A minibinder for a bacterial PadR-type transcription regulator

The target is a bacterial transcription regulator containing a PadR N-terminal domain. Its binding site combines a hydrophobic helical patch, edged by charged side chains, with a neighbouring loop and strand rich in arginine.

Target sequence: MKLLSRQEEMLLIAVWRLQHDAYGVKIRELLKELTGKEWAFGAIFTMLDRLVQKELLTSYLTDPTPERGGRSKRIYQLRKDGKQALIEIQQVQKSLWDGLEGLSLEKN

The starting binder, a helical protein of 89 residues: HEEEKEENEEEEEEEEEEEEEEERTIADIFRFLESVMALERYDKNFKKNKEIHISKLEDALDFLDESPSEAAKIVKKKIEEYIERLRSQ

Predicted structure:
Amino acid sequence: MKLLSRQEEMLLIAVWRLQHDAYGVKIRELLKELTGKEWAFGAIFTMLDRLVQKELLTSYLTDPTPERGGRSKRIYQLRKDGKQALIEIQQVQKSLWDGLEGLSLEKN
Amino acid sequence: HEEEKEENEEEEEEEEEEEEEEERTIADIFRFLESVMALERYDKNFKKNKEIHISKLEDALDFLDESPSEAAKIVKKKIEEYIERLRSQ
């Protein structure tokens, strides 16, 4: 089992949630919405490239369309191993968080 | 009158935070452009990956298109000029 950083886990989750719209700008926007954290633009691409090198993601270039000024987008998708990693992480997280009922900042 | 002052101060604080956030992102995009230009000089695989580098720069243009700021327009122009140079090679 490969060890993933917390940031790598969040990137895999973002790619899964965005489906066919998982490109750099959208991934950054979703992560900001979900976590409140602003990601440096270059850092996102560096980590996405590493996840492709680890064969957890794949990517492809879209054809340019007139609606977008002729720009291509690099779309990321989870490979089988990326999906497997998320499933295993989710199972571990459930085990870790199980029994934390009653965790609160306000106690009477 | 004091309630109006408090509401205006909250709106001013939100606008200031949004402007600061946008400025940081624009500066970060400029640093990203600089990093790609550095890779062009020092990475043996740059030409093989040229379209990948261009696609990342075009993602940044999508963000800059949404910004009315003068800084965004300047950085956008720099990125567009650089992409044009890469494509002319």

All structures and binding effects here are model predictions, so experiments might show something different. Each design is made from and compared with the baseline, the best binder so far.

1. With arginine in place of both Phe32 and Glu80, the interface is predicted to become much weaker. In the baseline, Phe32 rests against target Gly42 and Phe45, while Glu80 grazes target Arg71. The variant has no reliable placement. Putting charge on the hydrophobic patch and another positive group near Arg71 could each be responsible.

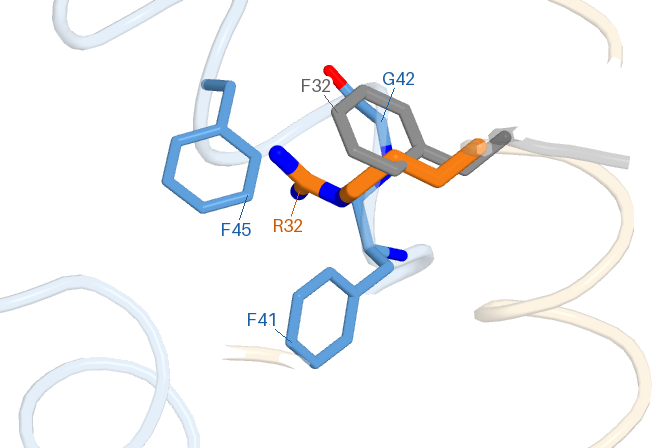
Arginine (orange) in place of Phe32 (gray), laid onto the baseline pose beside target Phe41, Gly42 and Phe45 (blue). In every panel, a dashed line is a polar contact in that particular model; the text goes by what most predictions agree on, which may be fewer bonds.

2. The design with alanine in place of Glu51 and arginine in place of Asp62 and Asp65 is expected to bind far less avidly than the baseline. Glu51 has no lasting contact, but both aspartates form salt bridges with target Arg71. Reversing their charge probably turns attraction into repulsion, and no dependable complex emerges.

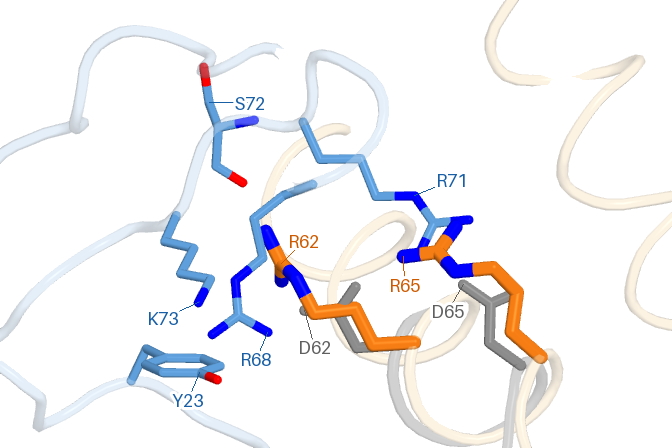
Arginines in place of Asp62 and Asp65, laid onto the baseline pose near target Arg68, Arg71 and Lys73.

3. With asparagine in place of Glu3 and tyrosine in place of Phe63, the modelled binder seems to bind more strongly than the baseline. Tyr63 lies against target Phe41, where the phenylalanine made no consistent contact. Position 3 stays out of the interface, so the aromatic contact is the likelier cause, though it is not tested alone. Both mutations are carried forward.

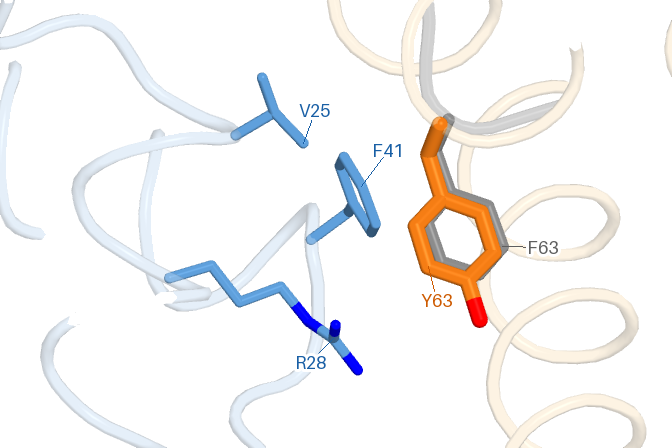
Tyrosine in place of Phe63, with target Val25, Arg28 and Phe41.

4. With aspartate in place of Leu61 and glutamate in place of Asp65, the interface is predicted to weaken. Asp61 keeps the leucine's contact with target Arg71 and adds a salt bridge, while binder Glu58 moves from target Ser72 to that arginine. Glu65, however, loses the bridge Asp65 made. The placement of acids around Arg71 may matter more than their abundance.

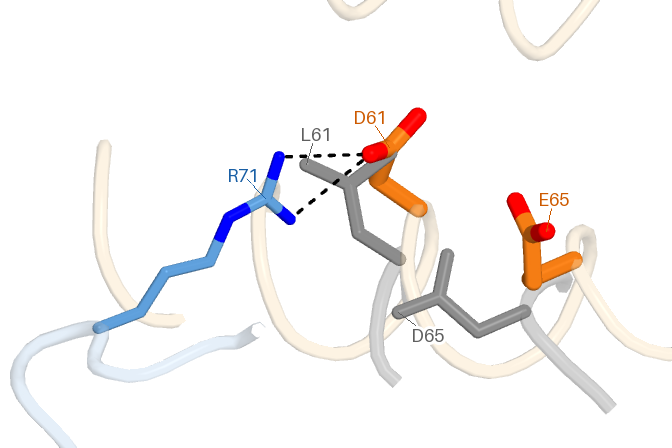
Aspartate in place of Leu61 and glutamate in place of Asp65, with target Arg71.

5. The design with phenylalanine in place of Glu21, proline in place of Glu51 and lysine in place of Glu58 is expected to bind far less avidly. Its position on the target is uncertain. It gives up Glu21's salt bridge to target Lys32, puts positive charge where Glu58 met target Arg71, and introduces a proline that may distort the second helix.

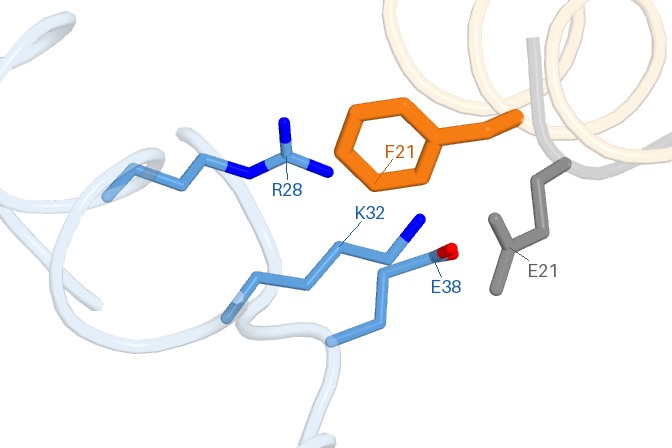
Phenylalanine in place of Glu21, with target Arg28, Lys32 and Glu38.

6. With histidine in place of Asn3, valine in place of Ile26 and phenylalanine in place of Lys56, predicted binding seems weaker than the baseline's. Only position 56 engages the target. The new ring reaches target Phe45, Leu48 and Tyr76, but the lysine's salt bridge to target Asp49 disappears and neighbouring contacts rearrange. The added packing apparently fails to repay those changes.

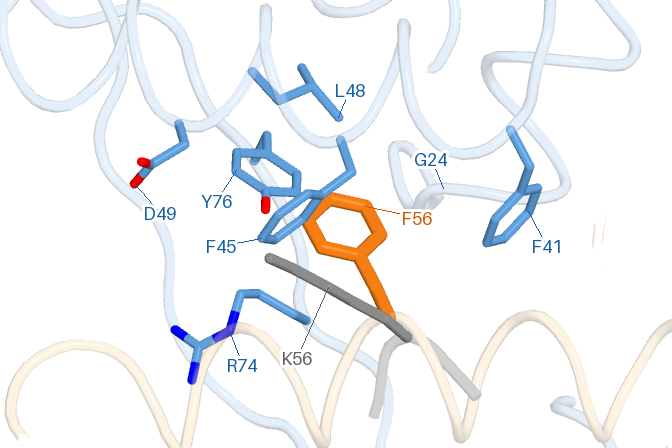
Phenylalanine in place of Lys56, with target Phe45, Leu48, Asp49 and Tyr76.

7. With valine in place of Ile29, glutamate in place of Phe32 and arginine in place of Tyr63, the computed interface becomes much weaker. The original residues together cover target Phe41, Gly42 and Phe45. No credible pose remains, plausibly because charged groups are costly to bury against this nonpolar surface.

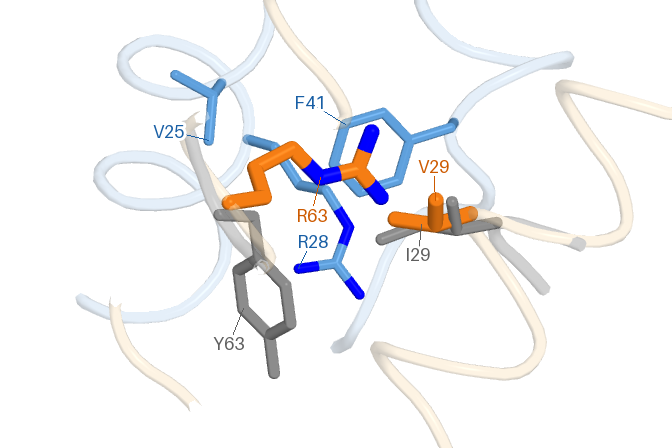
Arginine in place of Tyr63 and valine in place of Ile29, laid onto the baseline pose near target Val25, Arg28 and Phe41.

8. The design with serine in place of Glu4 and phenylalanine in place of Asp59 and Ala60 is expected to bind more avidly. Position 4 makes no regular contact. Asp59's hydrogen bond to the backbone of target Gly24 gives way to a ring lying against Gly24, Phe41, Ile44, Phe45 and Leu48. Phe60 keeps the alanine's contact with target Phe41 and adds Gly42. The binder shifts, and its Asp28 and Ile29 leave Phe41. Fuller burial of the hydrophobic patch probably outweighs these losses. This becomes the baseline.

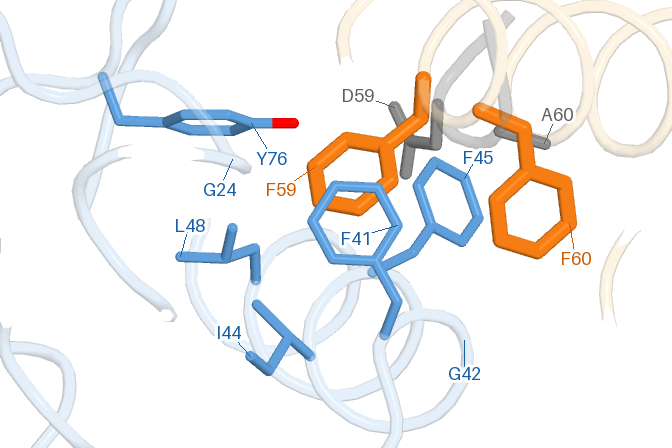
Phenylalanines in place of Asp59 and Ala60, with the old binder laid onto the new pose beside target Phe41, Phe45 and Leu48.

9. With methionine in place of Ile29 and leucine in place of Ile52, the modelled binder seems to hold the target more strongly. Met29 regains contact with target Phe41, perhaps through its longer, flexible side chain, while Leu52 meets target Phe45 as isoleucine did. Binder Glu66 leaves target Val25. Either mutation may contribute, and both are kept.

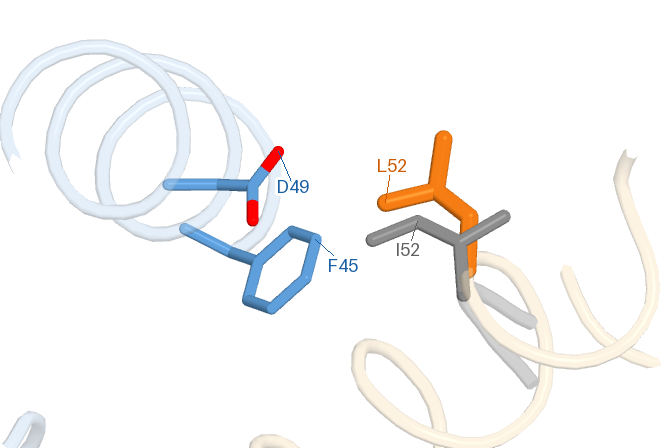
Leucine in place of Ile52, with target Phe45 and Asp49.

10. With glycine in place of Phe60 and tyrosine in place of Asp62 and Glu80, the interface is predicted to weaken greatly. The mutations remove the ring covering target Phe41 and Gly42, along with the acids paired with target Arg68 and Arg71. Glycine may also loosen the helix. The binder cannot be placed reliably.

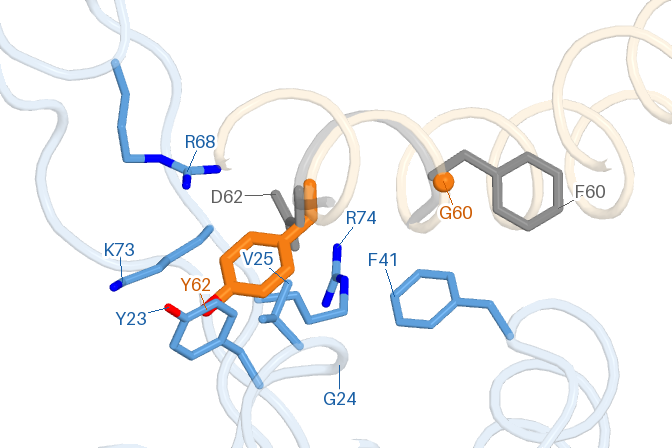
Tyrosine in place of Asp62 and glycine in place of Phe60, laid onto the baseline pose near target Phe41, Arg68 and Arg74.

11. The design with arginine in place of Leu52, serine in place of Tyr63 and glutamate in place of Asp65 is expected to bind far less avidly. In the baseline, Leu52 touches target Phe45, Tyr63 covers target Val25 and Phe41, and Asp65 bridges target Arg68 and Arg71. With no trustworthy pose, lost hydrophobic packing and a misplaced charge both remain possible causes.

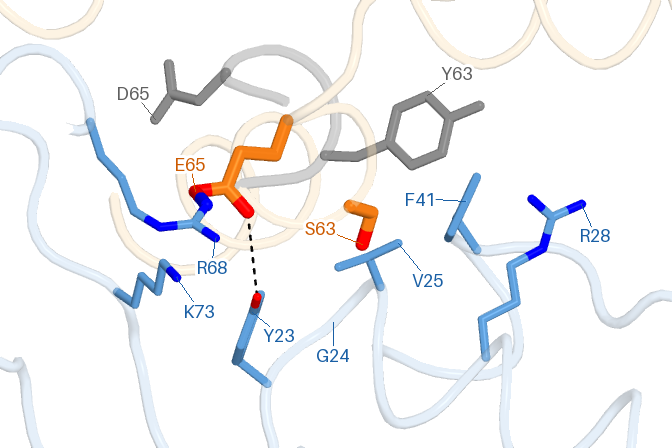
Glutamate in place of Asp65 and serine in place of Tyr63, with target Val25, Phe41 and Arg68.

12. With serine in place of Glu21, glycine in place of Phe59 and methionine in place of Tyr63, predicted binding seems much weaker. Ser21 loses the salt bridges to target Arg28 and Lys32, Gly59 only brushes target Phe45, and Met63 keeps target Phe41 but not Val25. The binder shifts, and new polar contacts to target Asp49 and Arg74 apparently cannot compensate.

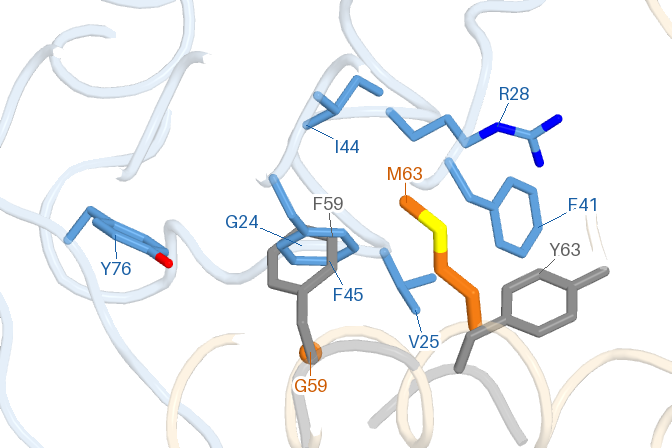
Glycine in place of Phe59 and methionine in place of Tyr63, with target Val25, Phe41 and Phe45.

13. With tyrosine in place of Glu58 and glycine in place of Ser69, the computed interface becomes much weaker. Neither Glu58, in the second helix, nor Ser69, in the following loop, consistently touches the target in the baseline. The variant has no settled pose, and the contacts do not explain why.

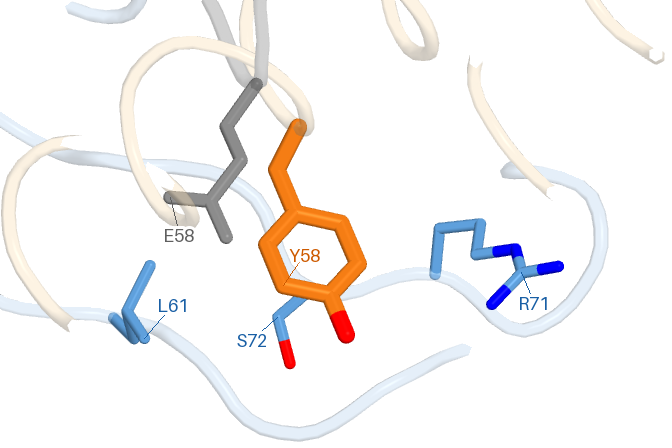
Tyrosine in place of Glu58, with target Leu61, Arg71 and Ser72.

14. The design with tyrosine in place of Phe59 and Glu66 and valine in place of Leu61 is expected to bind far less avidly. The pose shifts, and Tyr59 keeps target Phe45 but trades the rest of the patch for Lys73 and Arg74, perhaps because its hydroxyl resists burial. Tyr66 loses the glutamate's bonds to target Tyr23 and Arg68, while Val61 still touches target Arg71.

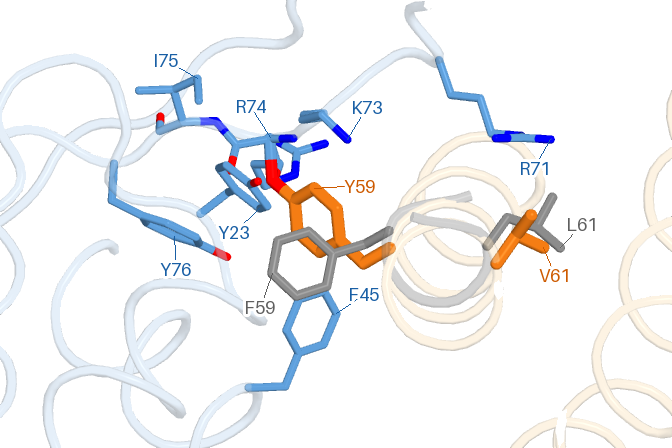
Tyrosine in place of Phe59 and valine in place of Leu61, with the old binder laid onto the new pose near target Phe45, Arg71 and Arg74.

15. With asparagine in place of His1 and aspartate in place of Glu80, the modelled binder seems to bind much less strongly. Position 1 stays outside the interface. The shorter Asp80 retains the salt bridge to target Arg71 but no longer packs against it, and contacts elsewhere with target Arg28, Glu38 and Tyr76 lapse. These changes only partly explain so large a drop.

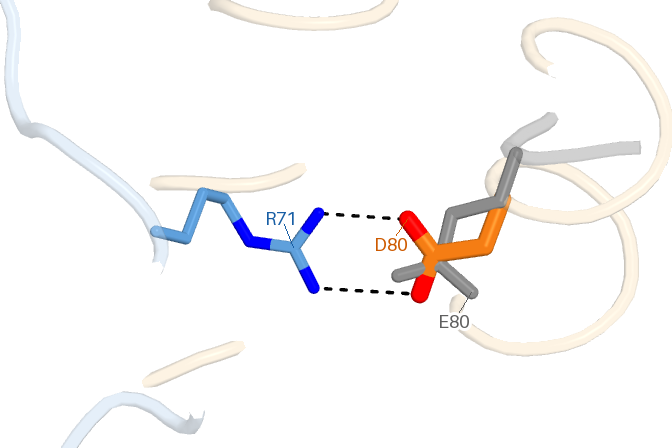
Aspartate in place of Glu80, with target Arg71.

16. With valine in place of Leu52 and tryptophan in place of Tyr63, the interface is predicted to become much weaker. Valine scarcely reaches target Phe45, which leucine packed against. Trp63 still covers target Val25 and Phe41, but binder Phe59 loses target Tyr76. Too little reach at 52 or too much bulk at 63 could spoil the fit.

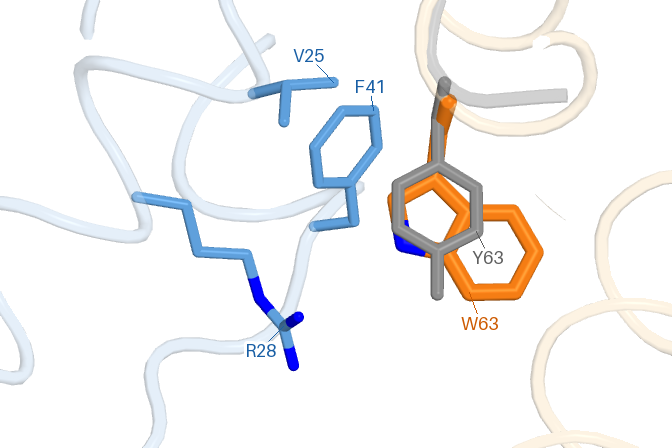
Tryptophan in place of Tyr63, with target Val25, Arg28 and Phe41.

17. The design with leucine in place of Glu21, tyrosine in place of Arg24 and isoleucine in place of Glu66 is expected to bind far less avidly. Leu21 still touches target Arg28 and Glu38, Tyr24 disengages, and Ile66 meets target Val25 instead of Tyr23. The old residues' salt bridges to target Arg28, Lys32, Glu38 and Arg68 vanish, suggesting that nonpolar contact cannot replace charge pairing at the rim.

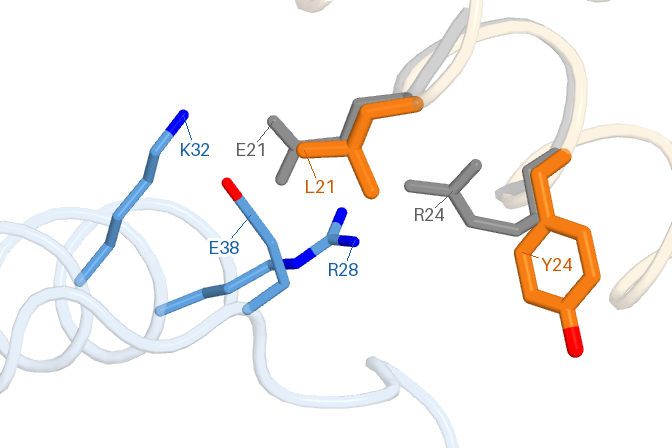
Leucine in place of Glu21 and tyrosine in place of Arg24, with target Arg28, Lys32 and Glu38.

Design 9 is the best overall and is predicted to bind far better than the start, with a confidently modelled interface. It carries Asn3, Ser4, Met29, Leu52, Phe59, Phe60 and Tyr63.

Final sequence: HENSKEENEEEEEEEEEEEEEEERTIADMFRFLESVMALERYDKNFKKNKELHISKLEFFLDYLDESPSEAAKIVKKKIEEYIERLRSQ

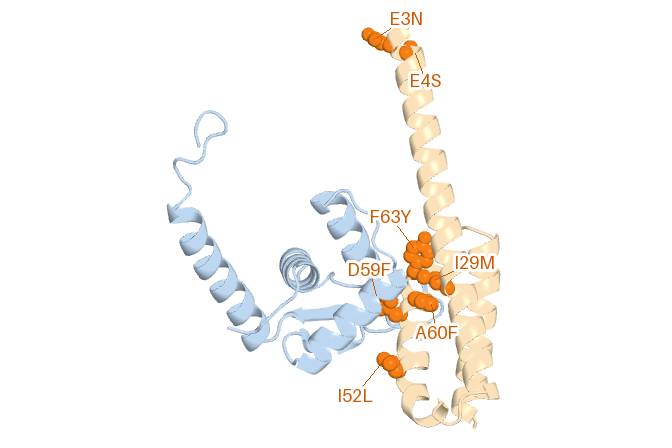
The final complex, with the target pale blue, the binder pale orange and side chains that differ from the start as orange spheres.

The predictions favor a closely fitted hydrophobic centre over target Phe41 and Phe45: phenylalanine at binder positions 59 and 60 and tyrosine at 63, flanked by Met29 and Leu52. Around it they favor complementary charges. Binder Asp62, Asp65, Glu66 and Glu80 engage target Arg68 and Arg71, binder Glu21 pairs with target Arg28 and Lys32, and binder Arg24 pairs with target Glu38.

They disfavor charge or glycine in place of the central hydrophobic residues, added positive charge facing the arginine loop, and nonpolar replacements for the rim's salt bridges. Even conservative changes at binder positions 52, 59, 63, 65 and 80 appear in designs predicted to be weaker, so length and shape deserve care. Because every design combines mutations, these regional preferences are firmer than the case for any single residue.